# Reading an interface, side chain by side chain

How do you hold on to a surface that is part grease and part charge? Our site, on a DUF3846 domain-containing protein from a Kiritimatiellia bacterium, sets a tyrosine and several aliphatic side chains beside loops bearing acids and lysines. A partner has to cover the nonpolar atoms while compensating the polar ones for any water they lose.

Here is the target: MNNVLCLGGDAEARDSNERNAKMTRAKVLKIPARGEWSFDEVETDGEGCIQLEAMQSLVGGDIERWCLQGHGLDGLDLFLDEEGKLKEKSYNPKATILSMILLHDDCIVGDAFVCGSDAEGNSVGLTESQELALRRRLSDLGI

And here is our starting minibinder, 66 residues long: RWLIRRGGPLGRLARRVGPRIPPSVWDDLERVESPRTIDAFLRIVEQAPNIDEDAMRISLRALARL

A model of the two together, with the target as the first chain:
Amino acid sequence: MNNVLCLGGDAEARDSNERNAKMTRAKVLKIPARGEWSFDEVETDGEGCIQLEAMQSLVGGDIERWCLQGHGLDGLDLFLDEEGKLKEKSYNPKATILSMILLHDDCIVGDAFVCGSDAEGNSVGLTESQELALRRRLSDLGI
Amino acid sequence: RWLIRRGGPLGRLARRVGPRIPPSVWDDLERVESPRTIDAFLRIVEQAPNIDEDAMRISLRALARL
């Protein structure tokens, strides 16, 4: 919620509307098992937190969280279907590589997505700098 | 295919999953110099039995850039 008074100017009203828009929509990186990744917006609870139901819809099941680290990606989380292998979902090469889960002798199957996290552990949208870091990393990996 | 003839754990892994690797991917894999990259790729094929040829190529190219 915005605690700044909207005093007079169009700039103040526009800034308040931008904060409200950021609280109702969250940018995420979608990484489908097949095809290209994309940055899209998803619904929040109105306070910037991505709802569990939206997260489950994005992966097609119950979620599992994998924390990204390094390359400017600290504090970002990748989500995947926790039962994706049991459901025999397709291998996700781009998510597997981006996440570095291979260093732990594991892989990602099914659709995945990346979002931010706040200090309380809630899933939130990507900031502009986080989006740029992801774009750089994807480019460096050639995925 | 020199990987199939290699001794030790890497050779055993290559023989175990090799039948699922298309010849064009094998050609690319045998040009990789890093045993670590080869091992990581072969473990992907072992862990993802439904991996297709395009996913193998994406994985191998990305691993080689690490």
């Amino acid at each position: 919620m915005n605690n700044v008074l909207c005093l007079g100017g169009d700039a103040e009203a526009r800034d308040s509307n931008e904060r409200n828009a950021k609280m109702t929509r969250a940018k995420v990186l979608k990484i489908p098992a097949r095809g290209e990744w994309s940055f899209d917006e998803v619904e929040t609870d109105g306070e910037g937190c991505i709802q569990l139901e939206a997260m489950q819809s994005l992966v097609g099941g119950d979620i599992e969280r994998w924390c990204l680290q390094g390359h400017g990606l600290d504090g970002l989380d990748l989500f995947l279907d926790e039962e994706g292998k049991l459901k025999e979902k397709s291998y996700n090469p781009k998510a597997t590589i981006l996440s570095m889960i291979l260093l732990h002798d594991d892989c990602i199957v099914g659709d995945a997505f990346v979002c931010g996290s706040d200090a309380e552990g809630n899933s939130v949208g990507l900031t502009e700098s986080q989006e740029l870091a992801l774009r750089r990393r994807l480019s460096d990996l050639g995925i | 295919r020199w990987l199939i003839r290699r001794g030790g754990p890497l050779g055993r892994l290559a023989r175990r999953v090799g039948p699922r690797i298309p010849p064009s991917v094998w050609d690319d894999l045998e040009r990789v110099e890093s045993p670590r990259t080869i091992d990581a790729f072969l473990r992907i094929v072992e862990q993802a039995p439904n991996i297709d040829e395009d996913a193998m190529r994406i994985s191998l190219r990305a691993l080689a850039r690490l």

Every structure and effect we discuss is a computed prediction, with no experimental confirmation. Each trial mutates the binder and is compared with the current lead, the best design so far.

## Helices 3 and 4

We begin with Q47Y. In helix 3, Q47 hydrogen-bonds to the backbone of target D105 and rests against D106. Predicted binding by the variant resembles that of the starting design, which stays the current lead. The tyrosine hydrogen-bonds to D105 and lies against it, while binder L63 and L66 lose touch with target L102 and M100. Apparently one polar contact can stand in for another here.

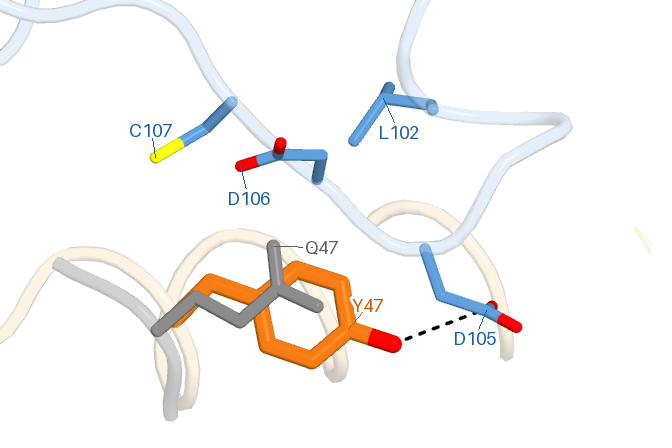
Q47Y near target L102, D105, D106 and C107, with the old side chain gray, the new one orange and target residues blue. The close-ups each come from a single predicted structure, whose polar contacts are dashed; only those that persist from model to model count as bonds in the text.

Now A62W, in helix 4, where the alanine touches target I97. The modelled effect on binding is detrimental. The tryptophan reaches I97, L102 and L141, but the pose shifts. Binder Q47 trades its D106 contact for a hydrogen bond to target K85, and binder N50 and I58 lose their holds on K89 and P93. The ring probably finds room only by displacing its own binder.

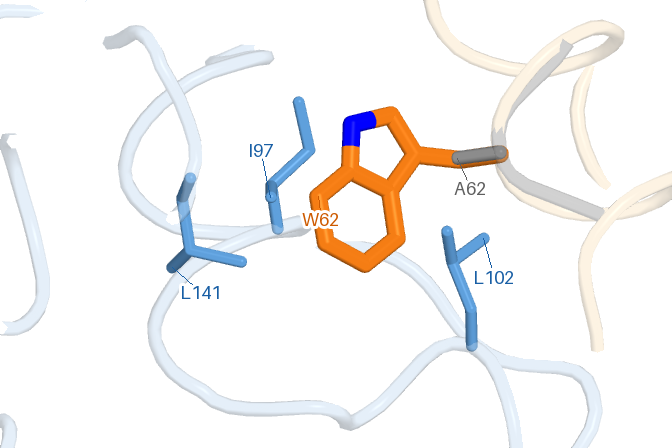
A62W with target I97, L102 and L141, the old binder laid onto the new pose.

Binder I44, in helix 3, sits against target Y91 and L102. Swap in I44W and we end up with a much weaker predicted binder. No reliable bound arrangement emerges, so we can only infer that the indole is too large for the isoleucine's space.

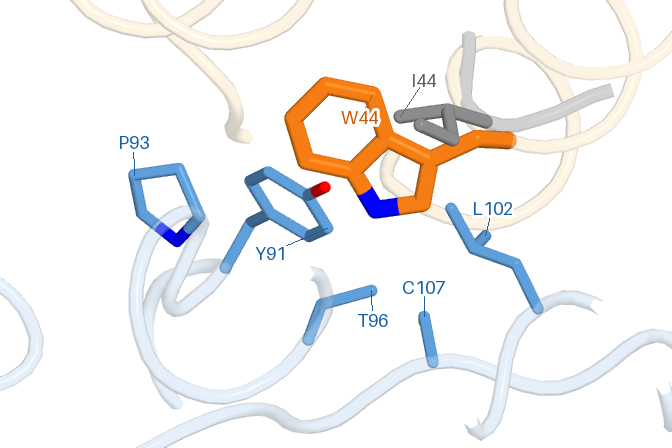
I44W laid onto the earlier design's pose, near target Y91, P93, T96, L102 and C107.

Next is A55S, at a helix 4 alanine lying against target Y91 and P93. Computed binding after this mutation is on par with the current lead's, so alanine stays. Serine keeps both contacts, though binder L63 slips off target L102. There seems to be room for a small hydroxyl.

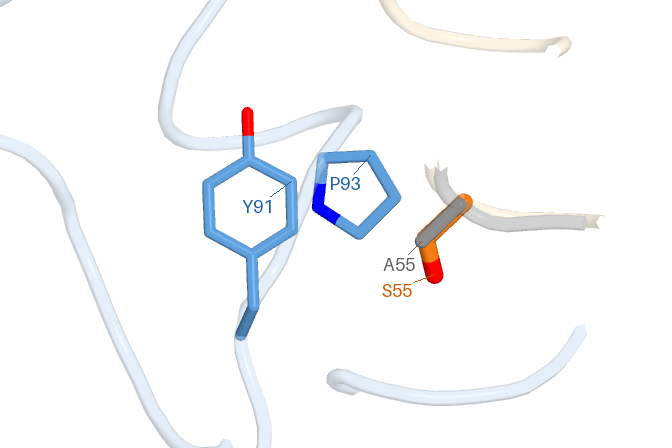
A55S beside target Y91 and P93.

## The connecting loop and its neighbors

Consider A48M+N50F+S59P. In the loop between helices 3 and 4, A48 touches target Y91 and N50 hydrogen-bonds to the K89 backbone. S59, in helix 4, hydrogen-bonds to Y91. Introduced together, these mutations are a major setback for predicted binding, and the binder has no dependable placement. The loop gains bulk, while proline removes a hydroxyl and may disrupt the helix, but we cannot separate those effects.

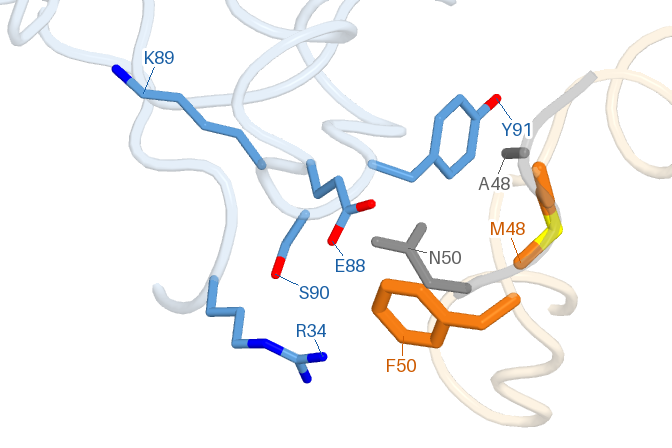
N50F and A48M near target R34, E88, K89, S90 and Y91.

What about N50D alone, at that same asparagine bonded to the target's K89 backbone? The variant's predicted binding trails the current lead's. Aspartate hydrogen-bonds to S90 and the Y91 backbone. Binder R65 and L66 gain contacts, but Q47 leaves target D106 and I58 leaves P93 and K94. A negative charge may be unwelcome so near target E88.

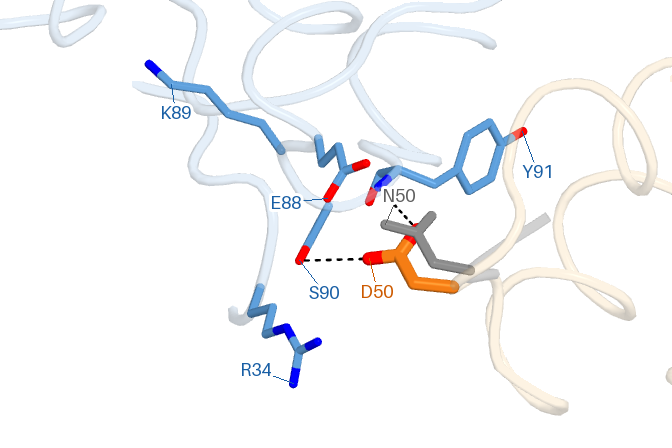
N50D near target R34, E88, K89, S90 and Y91.

With Q47R we return to the glutamine that meets the target's D105 backbone and D106. The computed effect on binding is favorable, and this becomes the current lead. Arginine lies against D105 and forms a salt bridge with it, although the binder's I44 loses target L102 and its N50 loses K89. Complementary charge plausibly supplies what neither glutamine nor tyrosine could.

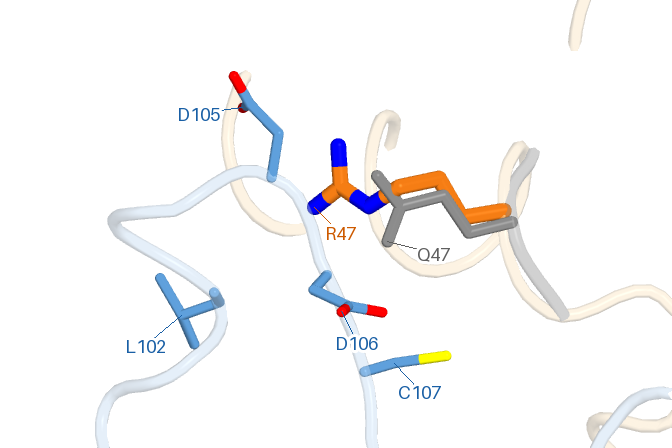
Q47R near target L102, D105, D106 and C107.

Now N50K+A55S+S59T. In the current lead, N50 hydrogen-bonds to the backbone of target E88, A55 touches Y91 and P93, and S59 hydrogen-bonds to Y91. Swap in all three and we have a stronger predicted binder, so all three go forward.

K50 keeps the E88 bond, lies against that residue and adds a backbone-to-backbone hydrogen bond with Y91. S55 and T59 preserve their predecessors' contacts, while binder I58 loses target K94. Lysine near an acid makes chemical sense, and A55S was neutral earlier, but the credit belongs to the group.

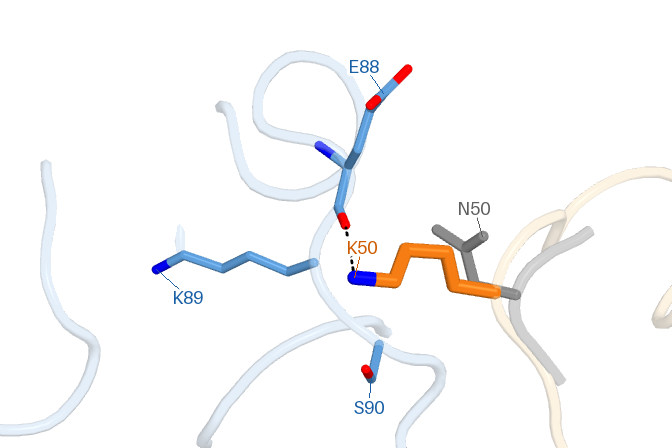
N50K beside target E88, K89 and S90.

## Positions away from the target

E46A changes a helix 3 glutamate with no lasting target contact. Modelled binding afterward is on par with the current lead's, and we keep E46. The alanine makes no steady contact either, so this charge seems to matter little.

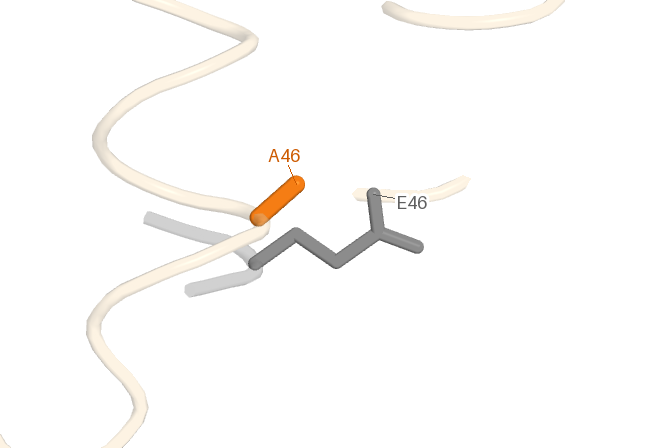
E46A, with no target residue close enough to draw.

G18A changes a glycine in helix 1, also without steady target contact. This mutation is an improvement for predicted binding and joins the current lead. A18 stays out of the interface, yet binder P49 now rests on target K85 and E88, and T59 against Y91. Alanine favors helices more than glycine does and may steady the fold, though no direct contact explains the gain.

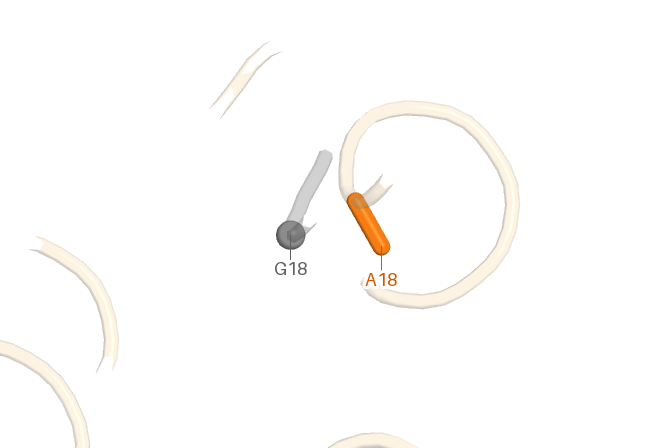
G18A, with no target residue near enough to be shown.

## Around the target's Y91 and D105

Take A48K, at the loop alanine touching target Y91. Predicted binding by this variant falls far behind the current lead's, and no trustworthy complex emerges. Lysine probably crowds a tight spot and brings its charge near target K85. The earlier methionine variant fits a size limit too, although it carried other mutations.

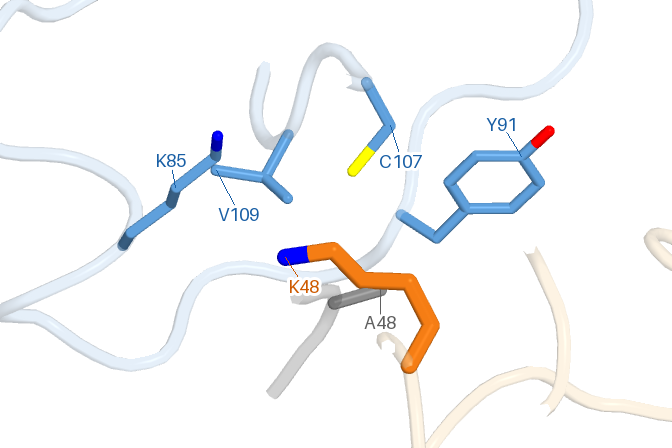
A48K near target K85, Y91, C107 and V109.

Then comes A40G+S55E+R65L. A40, in helix 3, grazes target D105. In helix 4, S55 touches Y91 and P93, and R65 just brushes L141. The combined effect on computed binding is strongly detrimental.

G40 and E55 keep the old contacts, and L65 has no steady partner. The binder's loop loses the P49 contacts and the K50 backbone bond to Y91. Glycine may loosen the helix, or glutamate may sit badly against nonpolar rings, but this trial isolates neither.

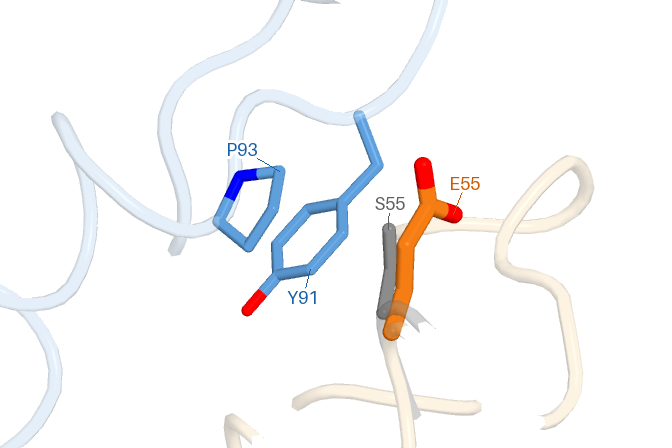
S55E beside target Y91 and P93.

Binder R43, in helix 3, lies against target D105. Swap in R43E and the predicted result is a weaker binder. Glutamate holds no steady contact, and binder P49 comes away from target K85 and E88. Repulsion from D105 is a likely cause.

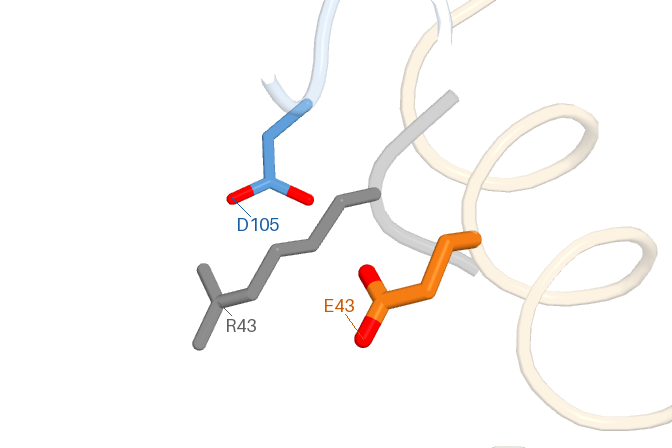
R43E near target D105.

## The nonpolar patch and its polar border

L63F changes a helix 4 leucine that contacts target L102. Modelled binding after this mutation is better than the current lead's, and we carry it forward. Phenylalanine stays on L102, and binder L66 now joins it. Binder K50 shifts its packing from target E88 to S90, and T59 keeps only its hydrogen bond to Y91. The ring probably covers the target's leucine more fully.

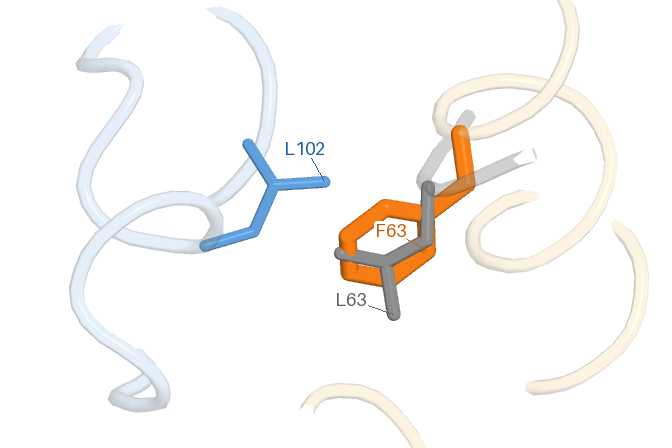
L63F against target L102.

Next, I51W, at a loop isoleucine resting on target Y91. This mutation is a large setback for predicted binding. Tryptophan still touches Y91, but binder R36, D39 and R43 all part from target D105, with R36 giving up a salt bridge. Binder R47 pairs with D106 but also approaches the like charge of K85. Bulk in the loop seems to disturb how helix 3 sits.

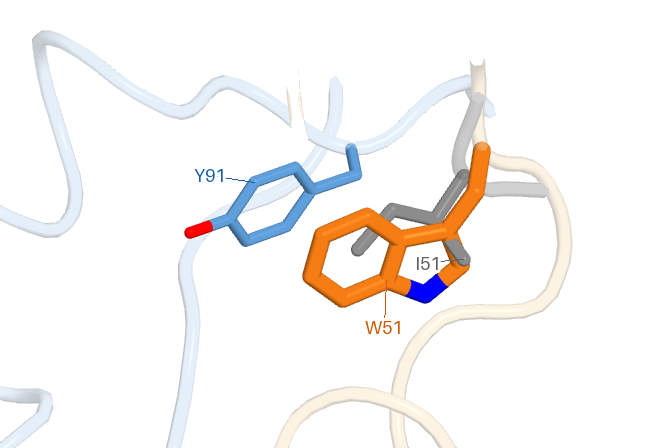
I51W against target Y91.

K50R changes the lysine that touches target S90 and shares a backbone hydrogen bond with Y91. Predicted binding by the variant resembles that of the current lead, so lysine stays. Arginine keeps both contacts and adds a salt bridge and a hydrogen bond to the E88 backbone. The additions bring no clear gain, perhaps because water competes for them.

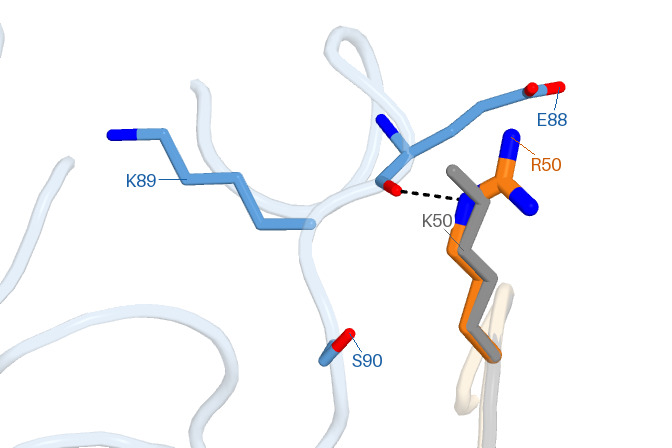
K50R beside target E88, K89 and S90.

Now R47P. At this stage the arginine hydrogen-bonds to the backbone of target D105 and rests against D106. The modelled effect on binding is severely detrimental. Proline only skims K85, D106 and C107, and binder R36 loses its salt bridge to D105. Proline cannot donate a hydrogen bond as glutamine, tyrosine and arginine can, and it may also distort helix 3.

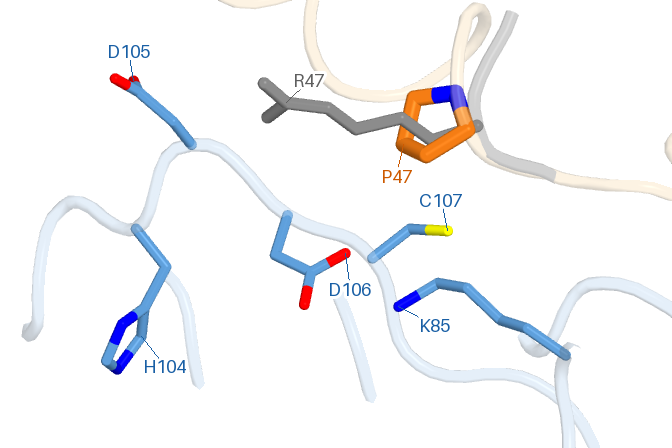
R47P near target K85, H104, D105, D106 and C107.

## What this target wants

Our best design carries G18A+Q47R+N50K+A55S+S59T+L63F. It has a confidently modelled interface and far better predicted binding than the start.

Its sequence is: RWLIRRGGPLGRLARRVAPRIPPSVWDDLERVESPRTIDAFLRIVERAPKIDEDSMRITLRAFARL

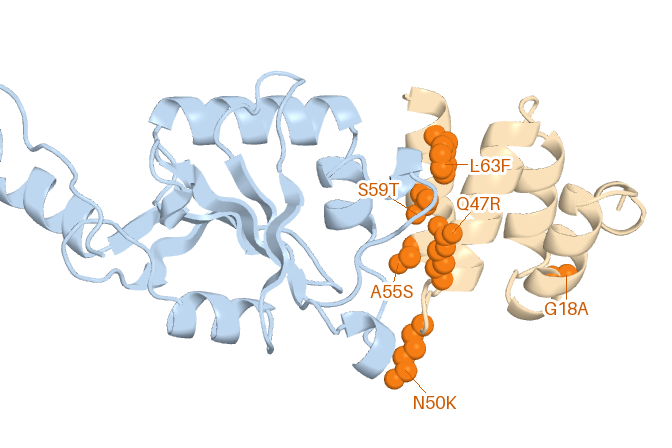
The whole final complex, target pale blue and binder pale orange, with side chains that differ from the start as orange spheres.

Around target Y91, the predictions favor a close fit: isoleucine at binder positions 44 and 51, alanine at 48, alanine or serine at 55, and a small hydroxyl-bearing residue at 59. Along the nonpolar patch, they favor keeping the binder's A62 against target I97 and placing phenylalanine at 63 against L102, with L66 alongside.

At the acidic edges, they favor positive charge: arginine at binder 43 and 47 near target D105, where binder R36 also forms a salt bridge, and lysine or arginine at 50 near E88. Away from the interface, they prefer alanine to glycine at 18.

They disfavor tryptophan at 44, 51 or 62, lysine at 48, acids at 43 or 50, and proline at 47. In these models, an added contact is worth little if the rest of the binder must give way to make it.